# Mutating an antibody Fv against LigA

The starting design is an Fv that sits mostly on loops of LigA, a protein from Actinomycetes, using all three VH CDRs and the first and third of VL. Every structure and binding effect described here is computed, not measured.

Starting design: VH: EVQLVQSGAEVKKPGESLKISCKGSGYRFDYYAIGWVRQMPGKGLEWMGYIYPFDSETRYSEKFKVQVTISADKSISTAYLQWSSLKASDTAMYYCARNSEPEYQFGPLDVWGQGTLVTVSS VL: DIVMTQTPLSLSVTPGQPASISCRSSQSLVDDNGLTSLHWYLQKPGQSPQLLIYEASNRFSGVPDRFSGSGSGTDFTLKISRVEAEDVGVYYCMQNYRLPLTFGQGTKVEIK

Target: MWHASMEVNMAVRFRLGSYTPVEGDPLGRSSVGFFPRMTEEEAWKAGRGCWKMSAEKLPRVRFALVVAEGAVRAVAEVTDFTAHGDRVALEGSLLGAGHPMYDAYIGQPDPVDNGSMNPVGYVALPEEQQFLMRACACGCGATSERDFLPGHETRAIMDRVREHFDGNPLKFVQWIDNTLASAAIVSGRQPS

In silico complex, binder last:
């Protein structure tokens, strides 16, 4: 009997160290790290990169917390990431008052409490559930942090191939090609 | 070339003070934490603590935090380990070593000094 | 504190033969990023320790490919495929998952 693996979405937490001037920074910054009276924008800019991060977990991260001196200094929604050698930087939108993630965590103690020296940590946060879980698009009835549970992309495709194309992937591929050609013909009258 | 060069061997009596040094070259000294490691005669390696030279942030192993002081002078790229009152049990080889990652991401100790032998005897 | 336990504590090897050293930690050294905070050092006679393997399996710059590391969680192995005279010394595993950093007891490797 086969069972789909269920993975929980996690927020990422970056812990800032001491203020440090930098030169040649990949993000064009003049400094990193914490300084007193740092704004939330400054904390996000300092904390969003550049870090060694899990390639497996990175695509599942939707929210990021920047921590300094034991307290959450910024909360952001992650929209993308960029590679910088063996490190990454997150792109995102800084959150503000009224957002459930911001309201729950800004100014609060660091929610990652595993004792690890690594400044990059991951934590499942209850407030995140309303944003991340959705029905798996394969139609299985399970929930997922992405459009599909792992491996259910192929299952969804093969279910359609079985249902509509006699289990023959070639018929499916040909149907796609013909459908795209027909759409072009309707719009622009193309020879075949 | 990245190097850590330590001060020379010391022979001391119990109760005396001592400050040994570790000078870094070939890299941004103030960006990389410097750790201190003790090796008692015929024994293994023991981590004592570290300093981040840029702001002198220090962390100590519980065993050593009352025994020694770790400090740095980033203007001369030098870290220090010092005792206010040596004991015979402080007889050991002492190494400084650099954390491989700059700033805030912690890596292994990738560059080591040559060691400073401290002998404490009456 | 994380206790690091090495076996054997002493190993006598015929030149050209393989050697294998085990290290066990009292807790998992794999962090949430999948990084394994386990490193191997060699201290040759009369010398300071030198880094051989970092993050369980990566050879440090300049380390011969006869050295390899493996393992996960709490059980780790350093292998030397063909021991040479220059490989004699004491091998240490070390964890930097959390403070304090801790080393194994060391494994003395000799040529017989």
């Amino acid at each position: 009997m086969w069972h789909a693996s269920m993975e929980v979405n996690m927020a990422v937490r970056f812990r800032l160290g001491s203020y440090t001037p930098v030169e040649g920074d990949p993000l064009g910054r003049s400094s990193v790290g914490f300084f007193p009276r740092m704004t939330e924008e400054e904390a996000w800019k300092a904390g969003r990169g550049c870090w060694k991060m899990s390639a497996e977990k990175l695509p599942r991260v939707r929210f990021a917390l920047v921590v300094a001196e034991g307290a959450v200094r910024a909360v952001a929604e992650v929209t993308d990431f960029t590679a910088h050698g063996d490190r990454v930087a997150l792109e995102g939108s800084l959150l503000g008052a009224g957002h459930p993630m911001y309201d729950a965590y800004i100014g609060q103690p660091d929610p990652v409490d595993n004792g690890s020296m690594n400044p990059v940590g991951y934590v499942a946060l209850p407030e995140e559930q309303q944003f991340l879980m959705r029905a798996c698009a394969c139609g299985c009835g399970a929930t997922s942090e992405r459009d599909f549970l792992p491996g259910h992309e192929t299952r969804a495709i093969m279910d359609r191939v079985r249902e509509h194309f006699d289990g023959n992937p070639l018929k499916f591929v040909q149907w796609i090609d013909n459908t795209l050609a027909s759409a072009a013909i309707v719009s622009g009258r193309q020879p075949s | 070339e990245v190097q850590l060069v330590q001060s020379g061997a010391e022979v001391k009596k119990p109760g005396e003070s001592l400050k040994i040094s570790c000078k870094g070259s070939g890299y941004r000294f103030d960006y990389y934490a410097i750790g201190w490691v003790r090796q008692m005669p015929g024994k293994g390696l023991e981590w004592m603590g570290y300093i981040y030279p840029f702001d002198s942030e220090t962390r100590y192993s519980e065993k050593f935090k009352v025994q020694v002081t770790i400090s740095a002078d980033k203007s001369i790229s030098t870290a220090y380990l010092q005792w206010s009152s040596l004991k015979a049990s402080d007889t050991a080889m002492y190494y400084c070593a650099r954390n491989s990652e700059p700033e805030y991401q912690f890596g292994p100790l990738d560059v080591w000094g040559q060691g400073t032998l401290v002998t404490v005897s009456s | 504190d994380i206790v690091m336990t090495q076996t054997p504590l002493s190993l006598s090897v015929t030149p050209g033969q393989p050697a294998s050293i085990s290290c066990r930690s009292s807790q998992s050294l794999v962090d949430d990023n999948g990084l394994t905070s386990l490193h191997w050092y060699l201290q040759k006679p009369g010398q300071s320790p030198q880094l051989l393997i970092y993050e369980a399996s990566n050879r440090f710059s300049g380390v011969p490919d006869r050295f390899s590391g493996s393992g996960s969680g709490t059980d780790f192995t350093l292998k030397i495929s063909r021991v040479e005279a220059e490989d004699v010394g004491v091998y240490y595993c070390m964890q930097n998952y959390r403070l304090p950093l801790t080393f194994g007891q060391g494994t003395k490797v000799e040529i017989k």

Numbering is sequential along each chain. Binder residues are marked VH or VL, and unmarked residues are the target's. VH covers Gly17–Pro21, Trp51, Lys52 and Arg87, while VL lies along Asn114–Tyr122. Each variant is made from, and compared with, the best design so far: the incumbent.

## 1. VH Tyr52Leu/Tyr104Leu, VL Leu101Val

Both VH tyrosines pack and hydrogen-bond along Gly17–Thr20, and VL Leu101 grazes Met117. The mutations are predicted to be very damaging. No reliable pose emerges, possibly because leucine supplies neither ring nor hydroxyl.

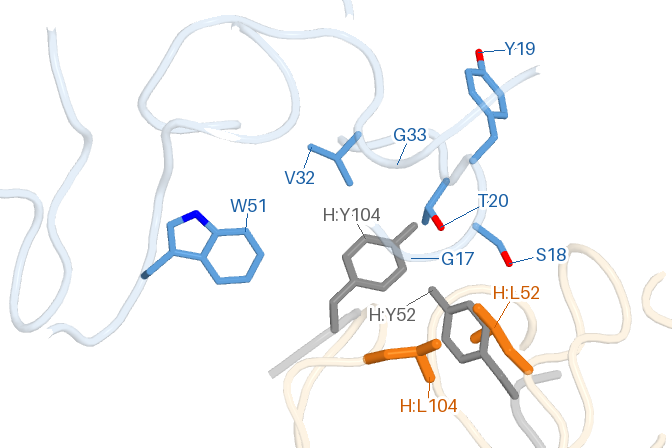
VH Tyr52Leu/Tyr104Leu near Gly17–Thr20, with old side chains gray, new ones orange and target residues blue. Dashes in these pictures mark polar contacts in a single prediction; a bond that most other predictions lack is treated as absent in the text.

## 2. VH Gln105Glu, VL Asn33Met/Tyr97Gln

VH Gln105 hydrogen-bonds to Arg87, VL Asn33 to Ser54, Val120 and Tyr122, and VL Tyr97 rests on Ser116. Predicted binding is greatly reduced. VH Glu105 makes a salt bridge to Arg87, but losing the VL Asn33 hydrogen bonds and the Ser116 packing may outweigh it.

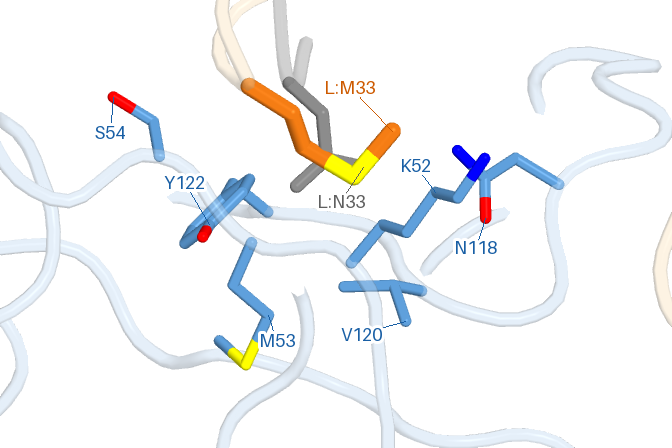
VL Asn33Met among Ser54, Val120 and Tyr122.

## 3. VH Phe54Ala/Glu101Trp/Phe106Met

VH Phe54 covers Tyr19–Pro21, VH Glu101 pairs with Lys52 and Arg87, and VH Phe106 touches Met117. This variant is a poorer predicted binder. Methionine keeps the Met117 contact, so the lost salt bridges or loop packing are likelier causes.

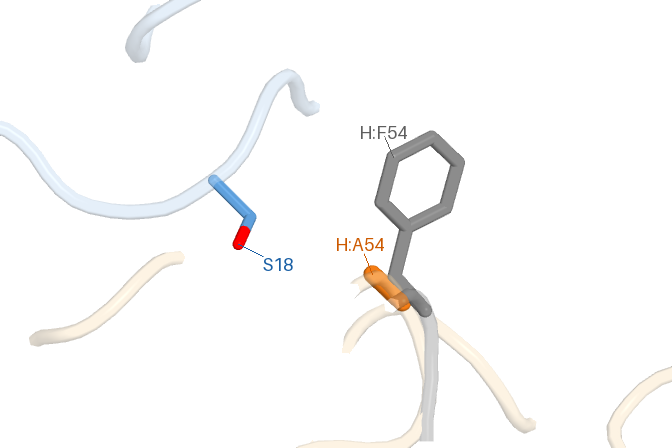
VH Phe54Ala near Ser18, with the incumbent overlaid on the variant's pose.

## 4. VL Tyr97Phe/Arg98Asn/Leu99Ile

The original residues line Asn114–Met117, with VL Arg98 hydrogen-bonded to the Asn114 backbone. The set is predicted to be harmful. Phenylalanine and isoleucine preserve their predecessors' contacts while asparagine loses that bond, though no single mutation can be blamed.

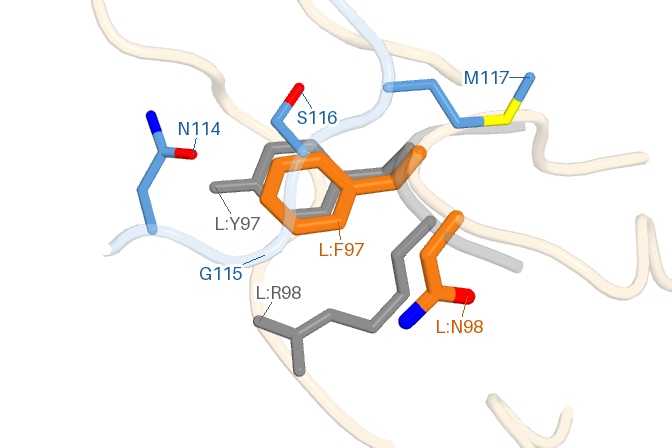
VL Tyr97Phe/Arg98Asn along Asn114–Met117.

## 5. VH Tyr31Glu/Gln105Gly

VH Tyr31 meets Thr20 and the Pro21 backbone, while VH Gln105 meets Trp51 and Arg87. By the model, the variant is far less likely to bind. Its placement is uncertain, perhaps because separate footholds are disturbed at once.

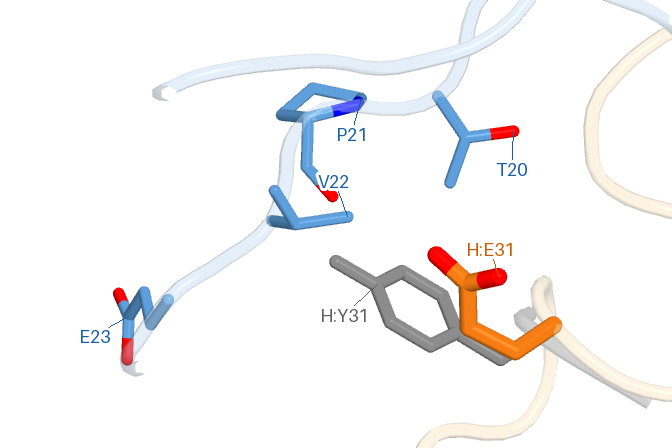
VH Tyr31Glu near Thr20–Glu23, with the variant overlaid on the incumbent's pose.

## 6. VH Tyr104His, VL Asp31Gln/Asp32Ile

VH Tyr104 lies against Gly17 and Ser18, and the VL aspartates contact Asn118, Lys57 and Tyr122. Replacing them is predicted to be very harmful. Without a dependable pose, the cause stays unresolved.

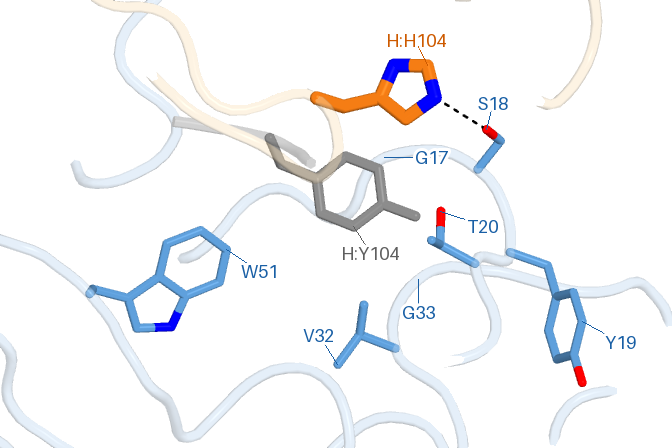
VH Tyr104His near Gly17, Ser18 and Trp51.

## 7. VH Phe54Gly/Asp55Ser/Gln105Asn

VH Phe54 rests on Tyr19–Pro21, while VH Asp55 hydrogen-bonds to Ser18 and VH Gln105 to Arg87. Predicted binding is improved, and this becomes the incumbent.

The shorter VH Asn105 bonds to the Cys50 backbone and packs against Trp51 and Arg87. VH Ser55 touches Ser18, VH Glu57 gains a bond to that residue's backbone, and VH Tyr31 switches its bond from Pro21 to Glu23. Removing the phenyl ring may let these loops settle differently.

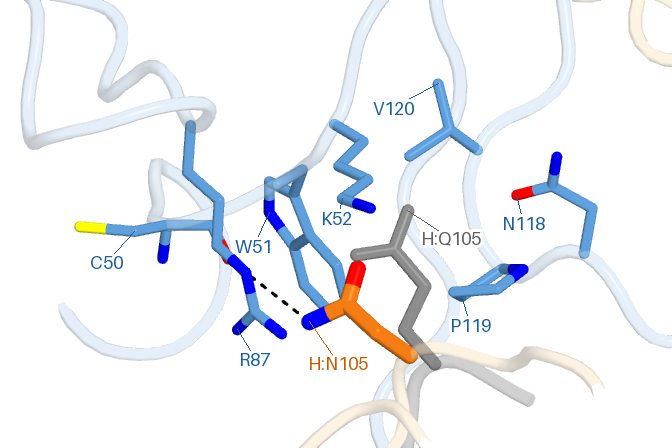
VH Gln105Asn among Cys50, Trp51 and Arg87.

## 8. VH Asn105Trp

VH Asn105 contacts Cys50, Trp51 and Arg87. Tryptophan is predicted to be tolerated, leaving the incumbent in place. Its ring lies against Lys52 and Asn118–Val120, which may offset the lost hydrogen bond.

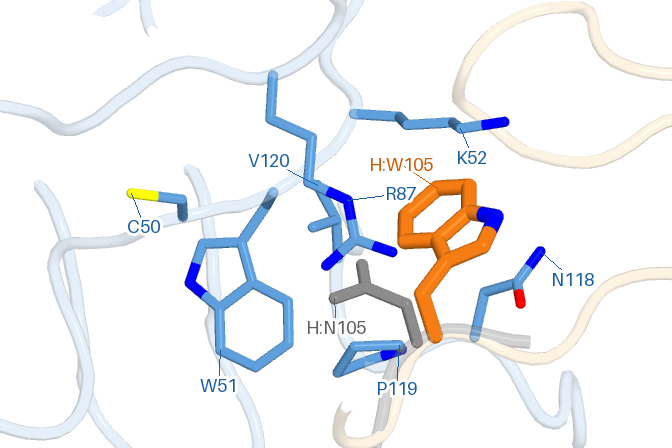
VH Asn105Trp near Cys50, Lys52 and Pro119.

## 9. VH Tyr104Thr/Asn105Val, VL Asp31Ser

VH Tyr104 hydrogen-bonds to Ser18 and Thr20, VH Asn105 to Cys50, and VL Asp31 to Asn118. Predicted binding is essentially unchanged, and the incumbent stays. Threonine makes little contact, but valine reaches Met117 and serine keeps the Asn118 bond. New packing by VH Tyr31 and VH Tyr52 may compensate.

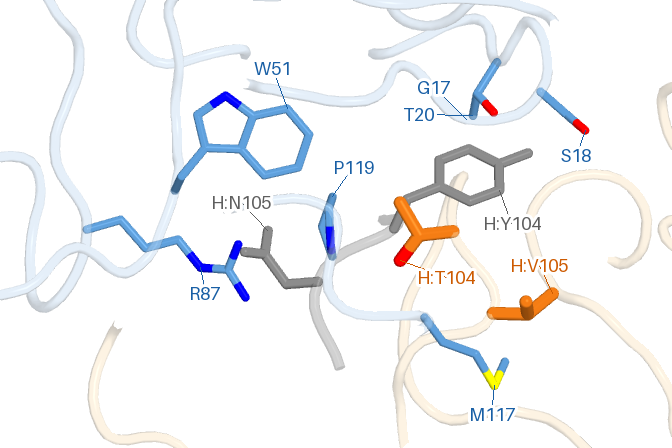
VH Tyr104Thr/Asn105Val near Ser18, Trp51 and Met117.

## 10. VH Asn105Phe

The VH Asn105 amide bonds to the Cys50 backbone. Exchanging it is predicted to be harmless, but the mutation is not kept. Phenylalanine leans on Lys52 and Pro119, apparently another even trade of polar contact for packing.

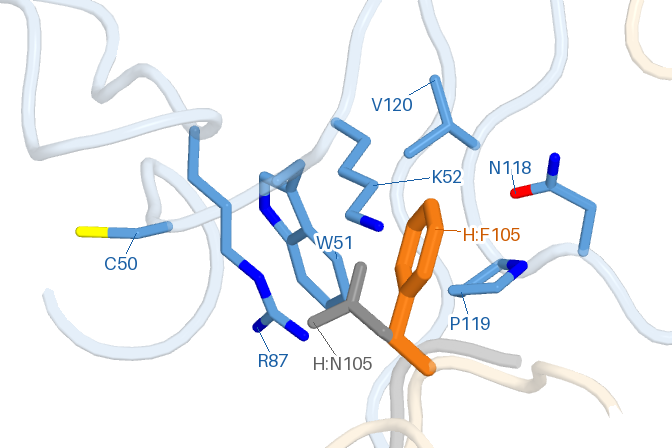
VH Asn105Phe near Cys50, Lys52 and Pro119.

## 11. VH Gly54Trp, VL Asn96Phe

VH Gly54 only brushes Tyr19–Pro21, as VL Asn96 does Met117. The variant is a much poorer predicted binder. The new rings reach Thr20 and Met117, but VH Tyr104 loses its Thr20 bond and VL Leu101 its Met117 packing. Added bulk may displace better contacts.

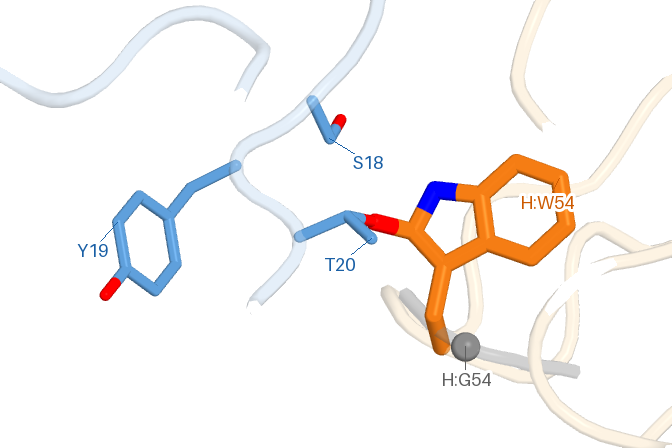
VH Gly54Trp beside Ser18–Thr20.

## 12. VH Glu57Gln, VL Tyr97Gln/Arg98Ser

VH Glu57 hydrogen-bonds to Ser18, VL Tyr97 sits against Ser116, and VL Arg98 bonds to Asn114. The combination is predicted to be severely damaging. These contacts vanish, the pose shifts, and VH Glu101 loses its Lys52 salt bridge, suggesting that both chains have been loosened.

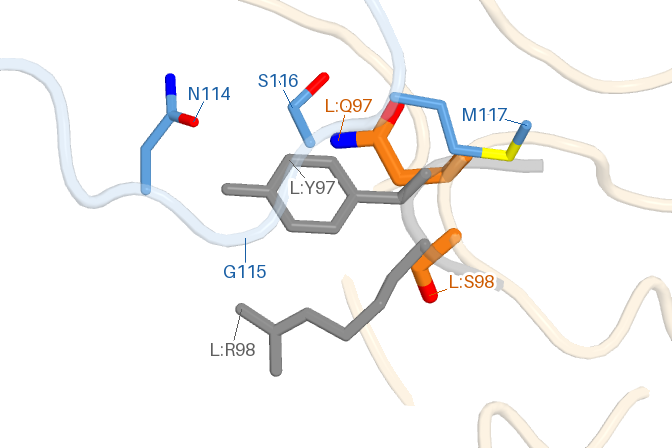
VL Tyr97Gln/Arg98Ser along Asn114–Met117.

## 13. VH Asn105Gly

VH Asn105 occupies the space by Cys50, Trp51 and Arg87. With glycine, predicted binding is reduced. The position now makes no stable contact. Since aromatic replacements are tolerated, it seems to need a side chain that reaches the target, not necessarily an amide.

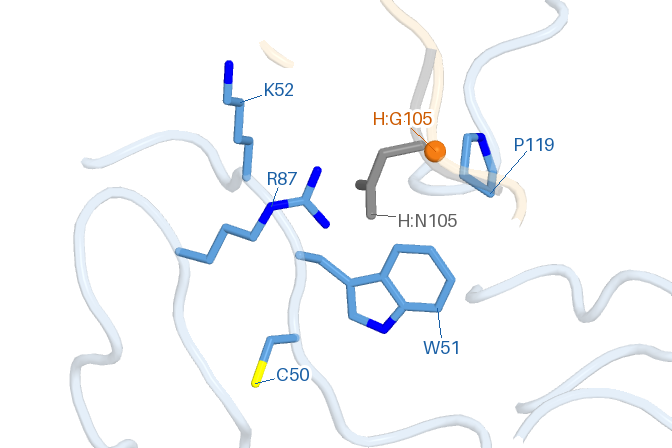
VH Asn105Gly near Cys50, Trp51 and Arg87.

## 14. VH Glu103Leu

VH Glu103 sits close to Asp25, which is also negative. The mutation is predicted to be advantageous and is carried forward. Leucine packs against Val22, so the gain probably combines relief of repulsion with hydrophobic contact.

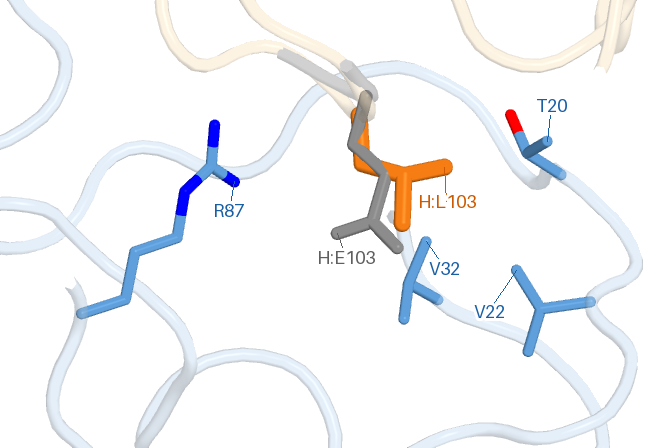
VH Glu103Leu near Thr20, Val22 and Val32.

## 15. VH Asn99Asp, VL Asn33Asp/Gly34Asp

VL Asn33 hydrogen-bonds to Tyr122, while VH Asn99 and VL Gly34 make no lasting contact. This variant is more likely to bind, by the model, and becomes the incumbent. VL Asp33 bonds to the Ser54 backbone, VL Asp34 grazes Lys57, and VL Glu55 gains a salt bridge to Lys52. Negative charge plausibly suits this lysine-bearing loop. VH Asp99 still has no steady partner.

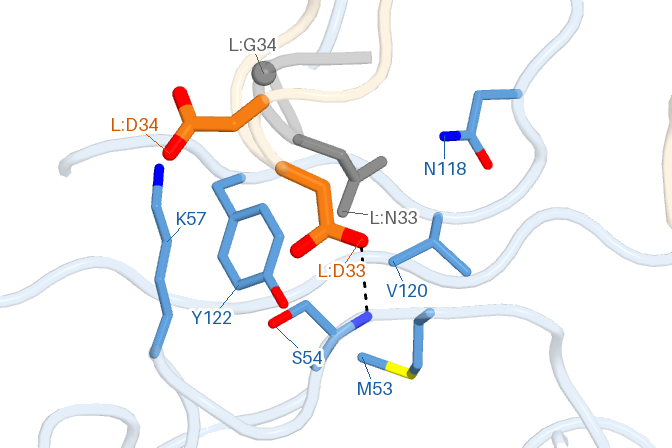
VL Asn33Asp/Gly34Asp near Ser54, Lys57 and Tyr122.

## 16. VH Pro102Asp, VL Arg98Ala

VH Pro102 rests against Arg87, and VL Arg98 contacts Asn114 and Gly115. The pair is predicted to be helpful, and both mutations are kept. VH Asp102 forms a salt bridge with Arg87. Alanine gives up the Asn114 hydrogen bond, but VL Asp32 gains one to that residue, perhaps covering the loss.

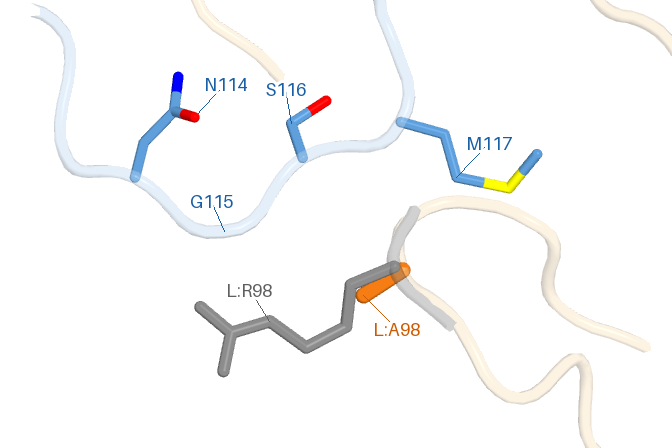
VL Arg98Ala beside Asn114–Met117.

## 17. VH Gly54Ala/Tyr104Phe, VL Leu101Thr

VH Gly54 skims Tyr19–Pro21, VH Tyr104 hydrogen-bonds to Ser18 and Thr20, and VL Leu101 touches Met117. Predicted binding is about the same, so the incumbent stands. Alanine meets Thr20, and phenylalanine adds packing against Val32, Gly33 and Trp51. This may balance the lost tyrosine bonds and Met117 contact.

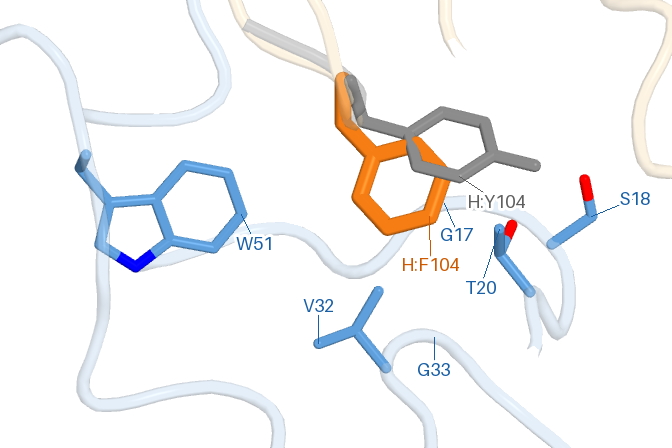
VH Tyr104Phe among Ser18, Val32 and Trp51.

## The final design

Variant 16 is the best overall and a far better predicted binder than the start. It carries VH Phe54Gly/Asp55Ser/Asn99Asp/Pro102Asp/Glu103Leu/Gln105Asn and VL Asn33Asp/Gly34Asp/Arg98Ala.

Final design: VH: EVQLVQSGAEVKKPGESLKISCKGSGYRFDYYAIGWVRQMPGKGLEWMGYIYPGSSETRYSEKFKVQVTISADKSISTAYLQWSSLKASDTAMYYCARDSEDLYNFGPLDVWGQGTLVTVSS VL: DIVMTQTPLSLSVTPGQPASISCRSSQSLVDDDDLTSLHWYLQKPGQSPQLLIYEASNRFSGVPDRFSGSGSGTDFTLKISRVEAEDVGVYYCMQNYALPLTFGQGTKVEIK

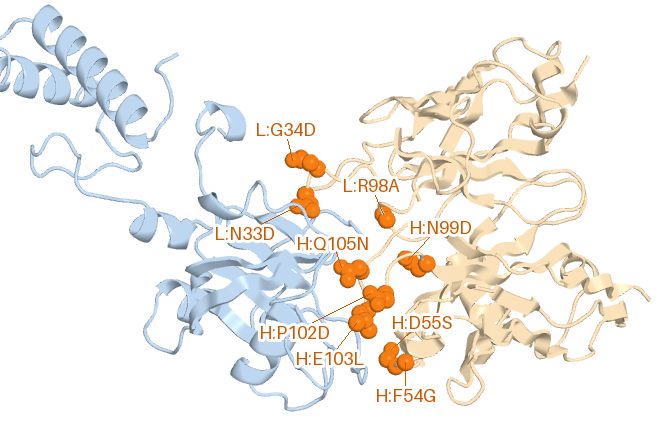
The final complex, with LigA pale blue, the Fv pale orange and mutated side chains as orange spheres.

## What this target wants

The predictions favor acidic side chains facing Lys52 and Arg87, supplied by VH Glu101, VH Asp102 and VL Glu55. They also favor aspartates at VL 31–34, near Ser54, Lys57, Asn118 and Tyr122, though this evidence comes from combined mutations. Near Val22 and Asp25 the preference reverses: hydrophobic leucine at VH 103 gives the only predicted gain traced to a single mutation.

VH 105 needs a side chain that reaches the target, with asparagine, phenylalanine and tryptophan performing alike. VH Tyr31, VH Glu57 and VH Tyr104 hold the Gly17–Glu23 loop, although VH Tyr104 is replaceable in some combinations. VL Tyr97 covers Ser116, while VH Phe106, VL Leu99 and VL Leu101 give Met117 a hydrophobic surface.

The predictions argue against glycine at VH 105 and glutamate at VH 103. They also disfavor paired bulky rings at VH 54 and VL 96, and both combinations that put glutamine at VL 97.